Side-chain replacements in a nanobody against a bacterial DUF1971 protein

The target was a bacterial DUF1971 domain-containing protein.

Target sequence: MQHGTLPEGLEFQRATDEFTATSVPEGLRRAHRVAPGVWGLLKLHAGTLRFVWEDDPDAPVELAAGDSVVIEPDRRHHVEPGDDARFQIEFHR

Starting nanobody, numbered sequentially rather than by an antibody scheme: EVQLVESGGGLVQPGRSLTLSCAASGFTFSGAEMGWYRQAPGKQRELVAAIDDFMASYIDSVRGRFTISRDNAKNSIYLQMNSLRPEDTALYYCARSESLNYYFGRFKYWGQGTQVTVSS

Co-folded model of the target and the binder:
């Protein structure tokens, strides 16, 4: 299931390598945002992951393997990966 | 004044490795998004990899082969280029984004470039 929708007309730009619960950057665990005009697509390959918007912390997005979430430009968020999580982020603009 | 000085380019055979370095000065390095661009003759300059304080990202053609890294103590970024191919031949530029604490900011400052040539 994809949570959120990428706008039409965006093109893939770059992707991270796959993260695990031990390799995820600390900044992504605290608060992060992509530049204006750039959209992220976080893809969960295995395990579980909680995605949290900093401005809406009471409505976290719970991901299971195969799910994804759209990351809006310039909106602060963090991730809470489960112990067995493996995930990757694509960037589109 | 922002200065970015690339080094480490050279002529190598396909399948070999090179490490590029970029020394930065004239700005507060911590918090700045940095990147590597390349330009082959007759082609547009293209982003290869970028890094902020948190994470790195790569275009598909280099992902798995290239690694960008940074050392805030030395005001430097690096590009480890493994399994080099003839299509990696280009002038490689170090770049700094205008934006702080954002990923994929607009790059504004550029070095002079260092040439990488991959041929048998």
């Amino acid at each position: 299931m994809q949570h959120g929708t990428l706008p039409e007309g965006l093109e893939f730009q770059r992707a991270t390598d796959e993260f695990t619960a031990t390799s995820v950057p600390e900044g992504l665990r605290r608060a992060h945002r992509v530049a204006p005009g750039v959209w992220g697509l976080l893809k969960l390959h295995a395990g579980t992951l909680r995605f949290v918007w900093e401005d809406d912390p009471d409505a976290p997005v719970e991901l299971a393997a195969g799910d994804s979430v759209v990351i809006e430009p310039d909106r602060r968020h963090h991730v809470e990966p489960g112990d067995d999580a493996r995930f990757q982020i694509e960037f589109h603009r | 004044e922002v200065q970015l000085v690339e080094s480490g380019g050279g002529l190598v055979q396909p399948g070999r490795s090179l490490t590029l370095s970029c020394a930065a000065s004239g700005f507060t390095f911590s918090g700045a998004e940095m990147g590597w661009y390349r330009q082959a003759p007759g082609k547009q300059r293209e982003l290869v990899a970028a890094i902020d304080d948190f994470m790195a990202s790569y275009i598909d053609s280099v992902r798995g082969r290239f690694t960008i890294s940074r050392d805030n103590a030395k005001n430097s970024i690096y590009l480890q280029m493994n399994s080099l191919r003839p299509e990696d031949t280009a002038l490689y530029y170090c770049a700094r984004s205008e934006s702080l604490n954002y990923y994929f900011g607009r790059f504004k400052y550029w070095g002079q470039g260092t040439q990488v040539t991959v041929s048998s």

All structures and all gains or losses in binding were computed predictions, and none was checked by experiment.

Trial 1 made the replacement A50Y in the binder's CDR2, where alanine only grazed target R14. The result was a predicted loss, and the starting design remained the current lead. The variant could not be placed reliably on the target, perhaps because the site had no room for an aromatic ring.

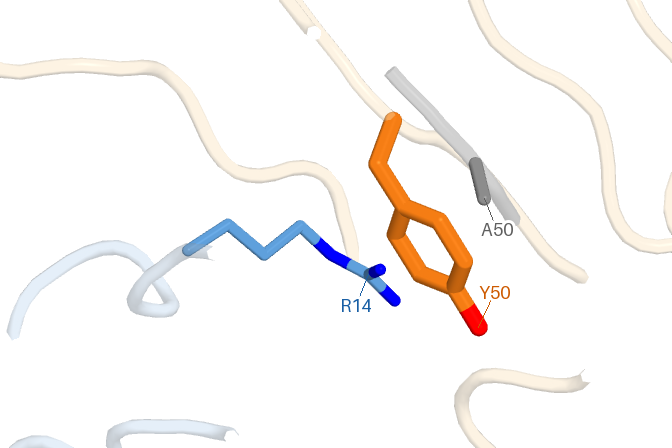
A50Y is shown beside target R14, with the old side chain gray, the new one orange and the target residue blue. In every panel, a dashed line is a polar contact in that particular model; the discussion ignores those that don't recur across predictions.

Trial 2 tested R106D in CDR3, where arginine had no consistent contact with the target. It gave a predicted gain and became the current lead. The aspartate formed a salt bridge with target R93, so reversing the charge probably turned a repulsion between arginines into an attraction.

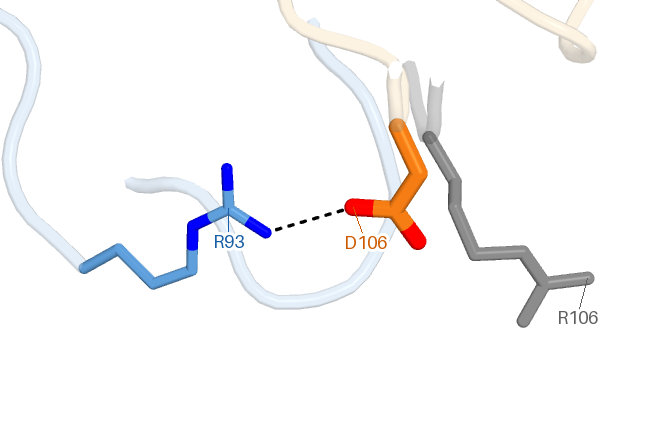
R106D is shown with target R93.

Trial 3 introduced S57V in CDR2. The serine hydrogen-bonded to target R14 and lay against R14, A15, T16 and F91. A large predicted loss followed, with no dependable model of the complex. Valine lacks a hydroxyl and branches close to the backbone, so it likely gave up the hydrogen bond while crowding the site.

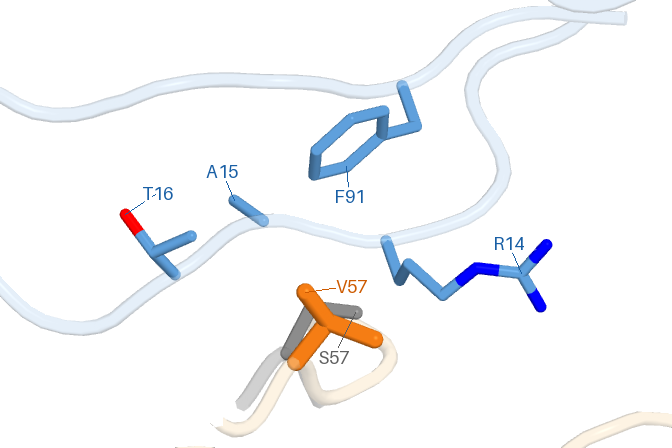
S57V is shown among target R14, A15, T16 and F91.

In trial 4, G105F replaced a CDR3 glycine that made no lasting target contact. This was a predicted loss. Phenylalanine found no partner either, and hydrogen bonds disappeared between binder D52 and target H32 and between the backbones of binder Y103 and target R33. Glycine permits unusual backbone angles, and replacing it may have reshaped the loop.

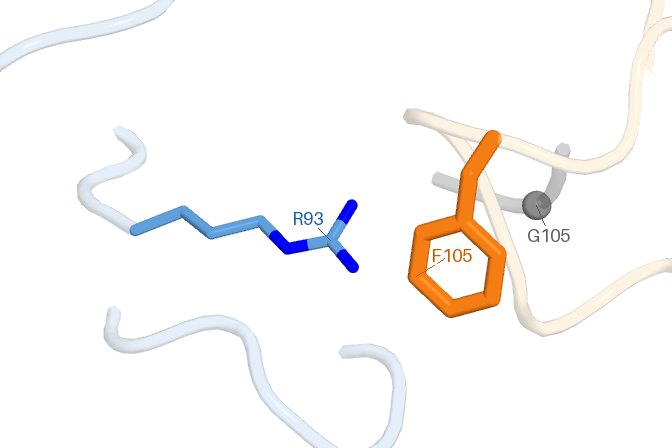
G105F is shown with target R93, with the old binder laid onto the new pose.

Trial 5 tried I59Q at a CDR2 position that brushed target Q13 and R14. The replacement brought a predicted loss. Glutamine touched the same residues just as lightly, so the contacts did not explain the result.

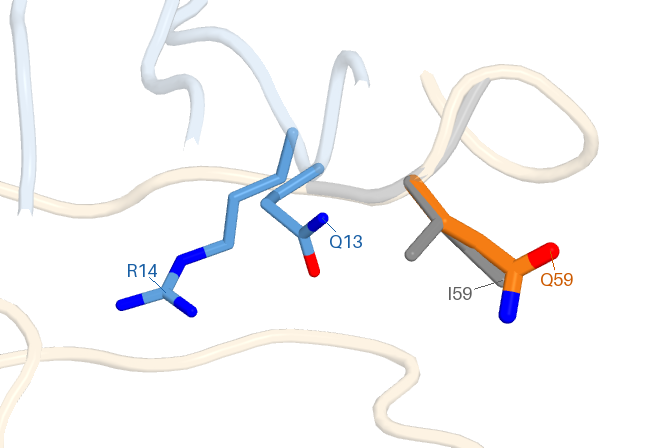
I59Q is shown beside target Q13 and R14.

Trial 6, S57E, returned to the binder serine that bonded to target R14 and nestled against A15, T16 and F91. The predicted loss was large, and no reliable binding arrangement emerged. Glutamate can pair with arginine, but here it was probably too long, and its charge would be costly to bury.

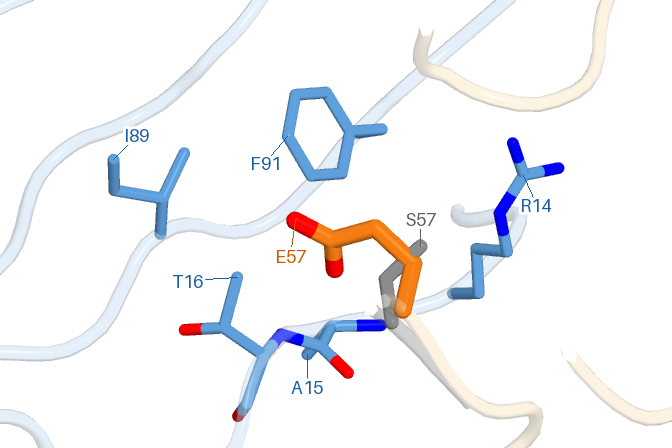
S57E is laid onto the earlier design's pose, with target R14, A15, T16, I89 and F91.

Trial 7 made S57F at the same site between target R14 and F91. It too produced a large predicted loss and left the binder's placement uncertain. Any benefit from stacking with target F91 was presumably outweighed by the ring's bulk and the missing hydroxyl.

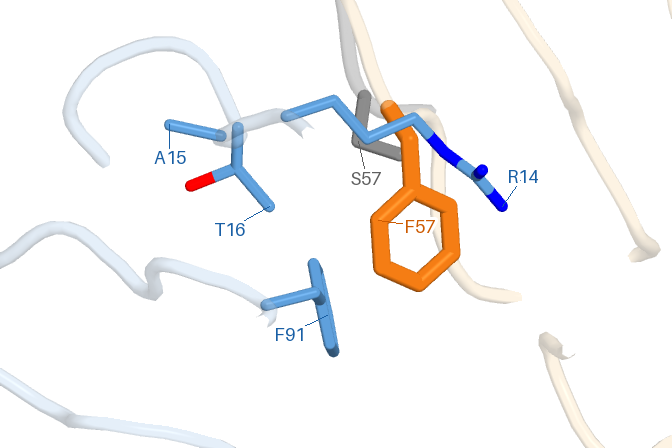
S57F is laid onto the earlier design's pose, with target R14, A15, T16 and F91.

In trial 8, S57K exchanged that serine, the hydrogen-bond partner of target R14, for lysine. Again there was a large predicted loss without a trustworthy model. A positive charge beside R14 may have contributed, but similar losses with acidic, basic and hydrophobic residues pointed to size and hydrogen bonding as the shared problem.

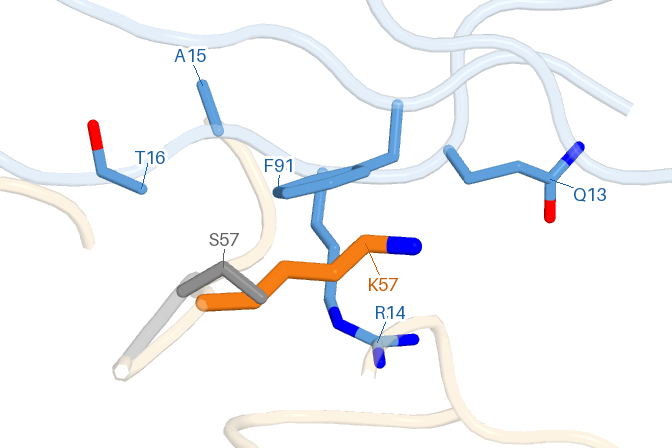
S57K is laid onto the earlier design's pose, with target Q13, R14, A15, T16 and F91.

Trial 9 tested F54L in CDR2, where the ring rested on target P25, G27 and H32. The outcome was a predicted loss. Leucine kept G27 and H32 but no longer reached P25, and binder D52 lost its hydrogen bond to target H32. Leucine's shape may have suited this surface less well, although neither missing contact could be singled out as the cause.

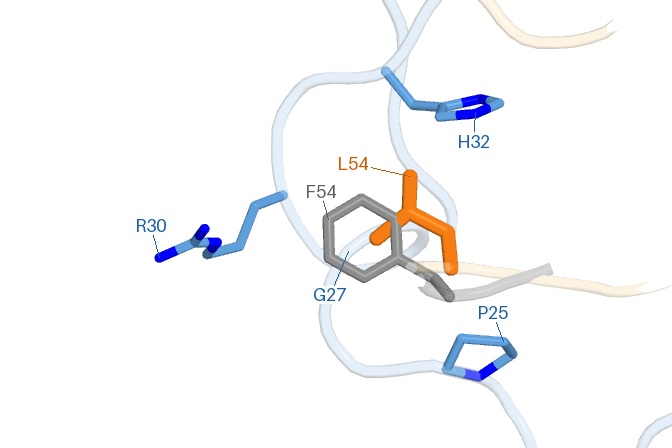
F54L is shown with target P25, G27, R30 and H32.

Trial 10 made F104G in CDR3, where phenylalanine lay against target Q13, R14, V38, F91 and R93. A predicted gain made this the current lead, now carrying F104G/R106D. In place of the ring's contacts, the glycine backbone hydrogen-bonded to target R93. The ring may have been a strained fit whose removal let the loop settle, a reminder that extensive contact need not be favorable contact.

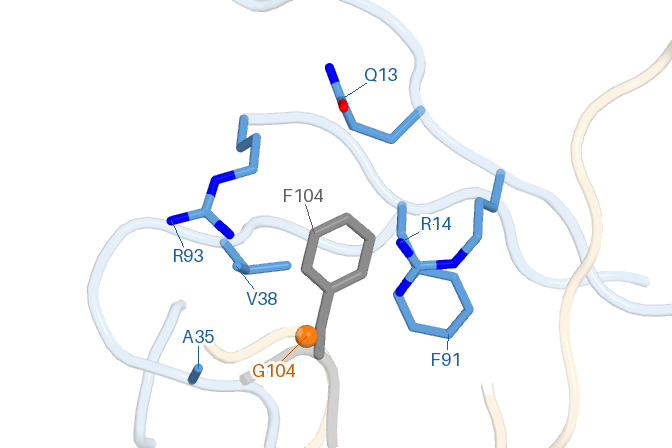
F104G is shown with target Q13, R14, A35, V38, F91 and R93.

In trial 11, D106G replaced the binder aspartate that paired with target R93. It came out as a predicted loss. Glycine only skimmed R93, which suggested that the salt bridge itself was useful and that the gain from R106D had involved more than removing an arginine.

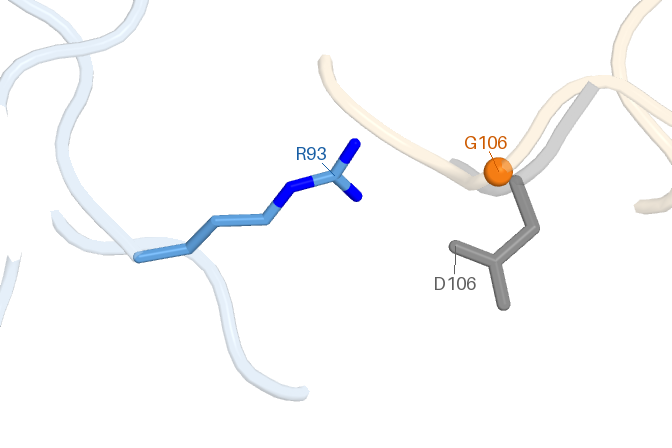
D106G is shown beside target R93.

Trial 12 introduced D52G in CDR2, where aspartate hydrogen-bonded to target H32. Predicted binding was essentially unchanged, and the current lead kept D52. Glycine made no persistent contact, and binder M55 and Y103 also drew away from target H32. These interactions with the histidine apparently contributed little on balance.

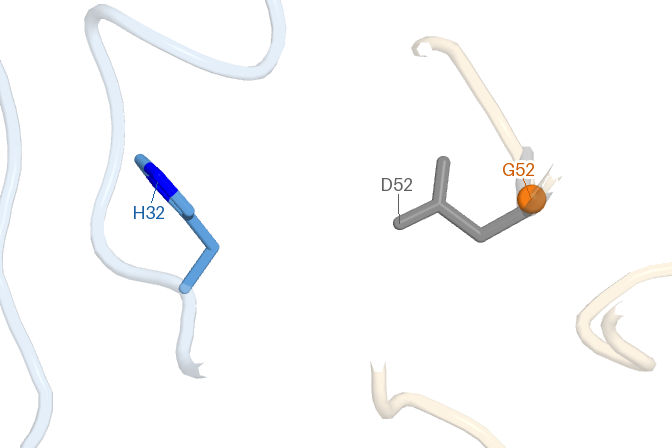
D52G is shown beside target H32.

Trial 13 tried S57T, with the binder serine still bonded to target R14 and enclosed by R14, A15, T16 and F91. This gave a predicted loss, milder than the others at this position. Threonine preserved the hydrogen bond and the same neighbors, while binder Y103 lost contact with target H32. The hydroxyl probably limited the damage, but even one extra methyl group seemed hard to accommodate.

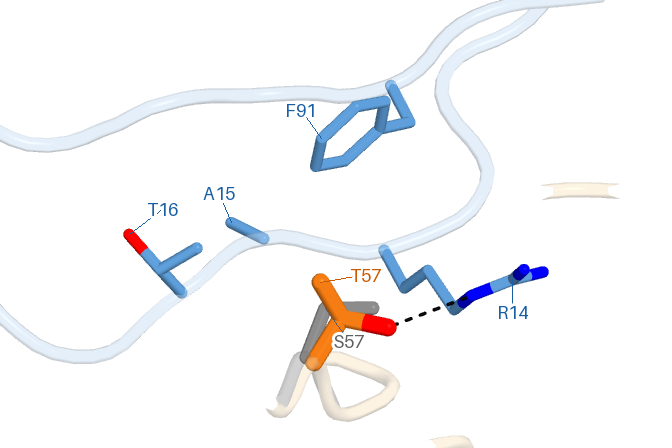
S57T is shown among target R14, A15, T16 and F91.

Trial 14 made M55L in CDR2, where methionine occupied a largely hydrophobic patch formed by target T16, L28, H32, I89 and F91. The replacement yielded a predicted gain and joined F104G/R106D in the current lead. Leucine retained target T16, L28 and F91, gave up H32 and I89, and reached F19. Its branched, less flexible side chain may have fitted the patch with less freedom to lose on binding.

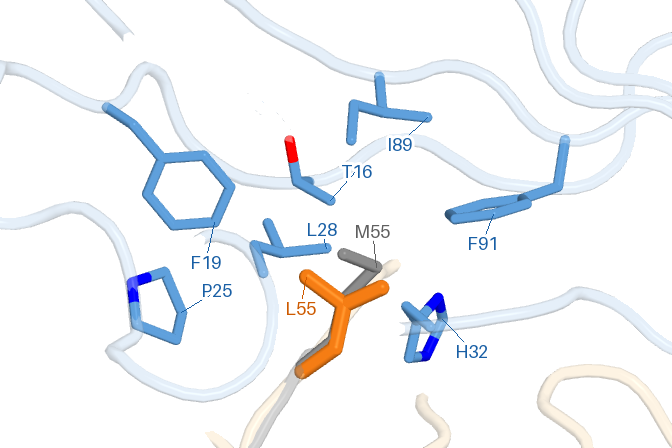
M55L is shown with target T16, F19, P25, L28, H32, I89 and F91.

In trial 15, N101G replaced a CDR3 asparagine in marginal contact with target R33. A predicted loss resulted, even though the glycine backbone formed a hydrogen bond to R33. The contacts did not account for this, though a more flexible loop might have cost more than the bond supplied.

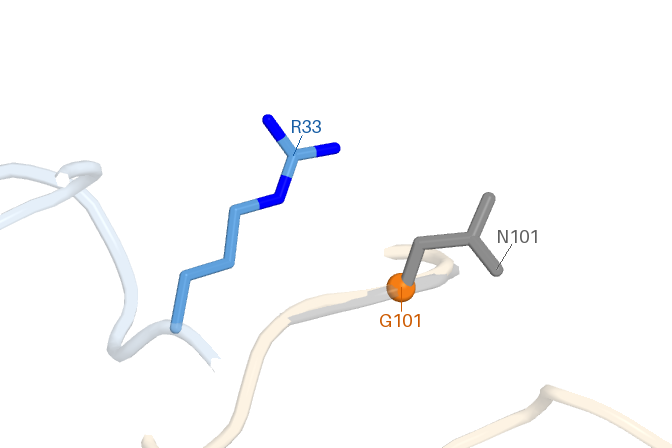
N101G is shown beside target R33.

Trial 16 tested F54Y on the binder ring, which now touched target P25, G27, L28 and H32. The prediction was a loss. Of those residues, tyrosine kept only G27. Its added hydroxyl probably pushed the ring out of position on a surface better suited to a nonpolar group.

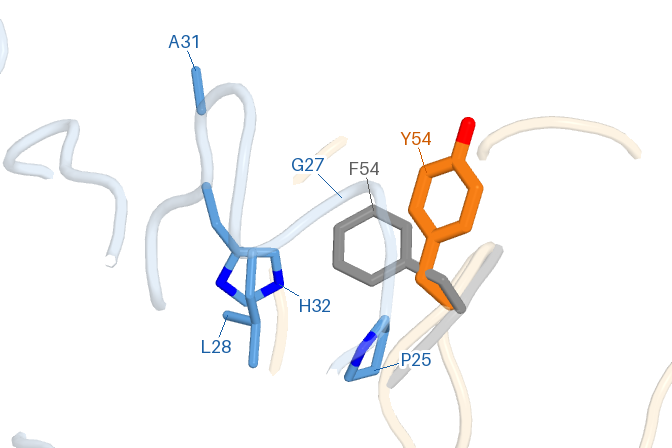
F54Y is shown with target P25, G27, L28, A31 and H32.

Trial 17, I59L, revisited the binder isoleucine at the fringe of target Q13 and R14. It registered a predicted loss. Leucine made the same faint contacts, and binder Y102 even gained a hydrogen bond to target R33, so the interface offered no clear explanation. Since glutamine had also fared worse, isoleucine's branching near the backbone may have supported the binder's own structure.

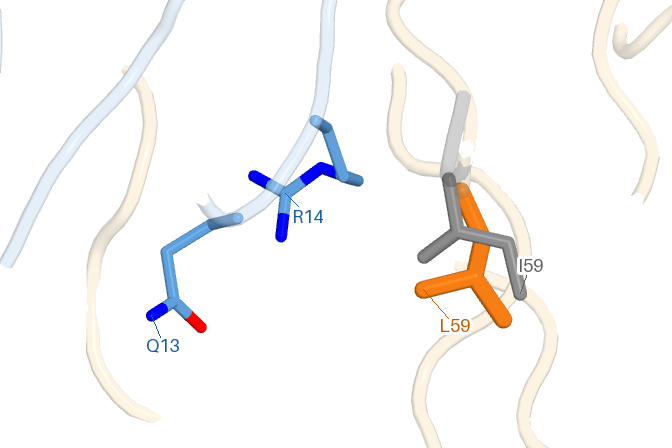
I59L is shown beside target Q13 and R14.

Trial 18 made F54I, again replacing the ring that covered target P25, G27, L28 and H32. Predicted binding stayed about level, and the current lead kept F54. Isoleucine held all of these but P25. Binder L55 traded target F19 for H32, and binder Y102 lost both its packing and its hydrogen bond with target D74. An aromatic ring thus seemed dispensable at position 54, although the loss with leucine in an earlier lead suggested that shape mattered.

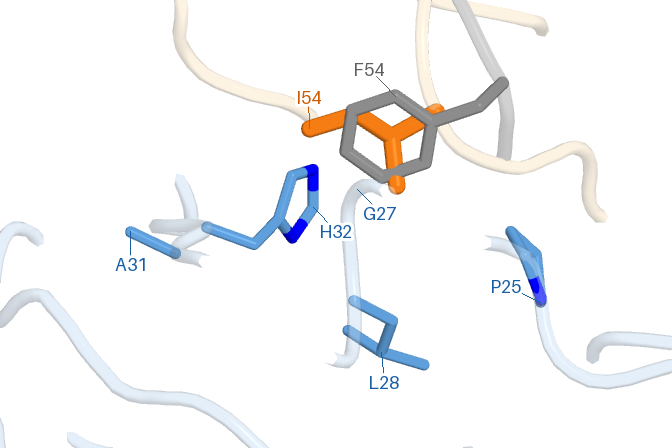
F54I is shown with target P25, G27, L28, A31 and H32.

The best design in the series was that of trial 14, M55L/F104G/R106D, which showed a large predicted gain over the start.

Final sequence: EVQLVESGGGLVQPGRSLTLSCAASGFTFSGAEMGWYRQAPGKQRELVAAIDDFLASYIDSVRGRFTISRDNAKNSIYLQMNSLRPEDTALYYCARSESLNYYGGDFKYWGQGTQVTVSS

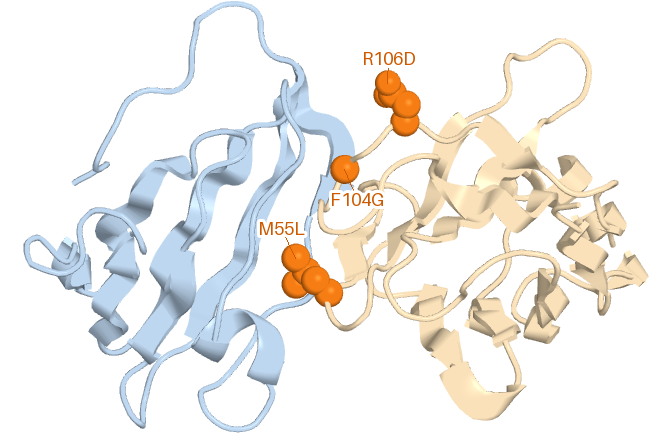
The whole final complex is shown with the target pale blue, the binder pale orange and the side chains that differ from the start as orange spheres.

Overall, the predictions favored a binder that engaged this target through closely fitting CDR2 and CDR3 residues. In CDR2, they favored a small hydroxyl-bearing serine at 57 to bond with target R14, leucine at 55 against target F19, L28 and F91, and phenylalanine or isoleucine at 54 over target G27, L28 and H32. In CDR3, they favored meeting target R93 with a glycine backbone at 104 and a negative charge at 106.

The modelled interface also rested on backbone hydrogen bonds from binder Y58 to target A15 and from binder Y103 to target R33 and A35, and on binder Y102 lying along target R33 to P36. These binder positions were never varied, so their side-chain preferences remained untested.

The predictions disfavored larger residues at binder position 57 most strongly. They also went against tyrosine at 50, leucine or tyrosine at 54, phenylalanine at 104 or 105, and arginine or glycine at 106. They favored keeping binder I59, N101 and G105, even though these residues had little or no contact with the target.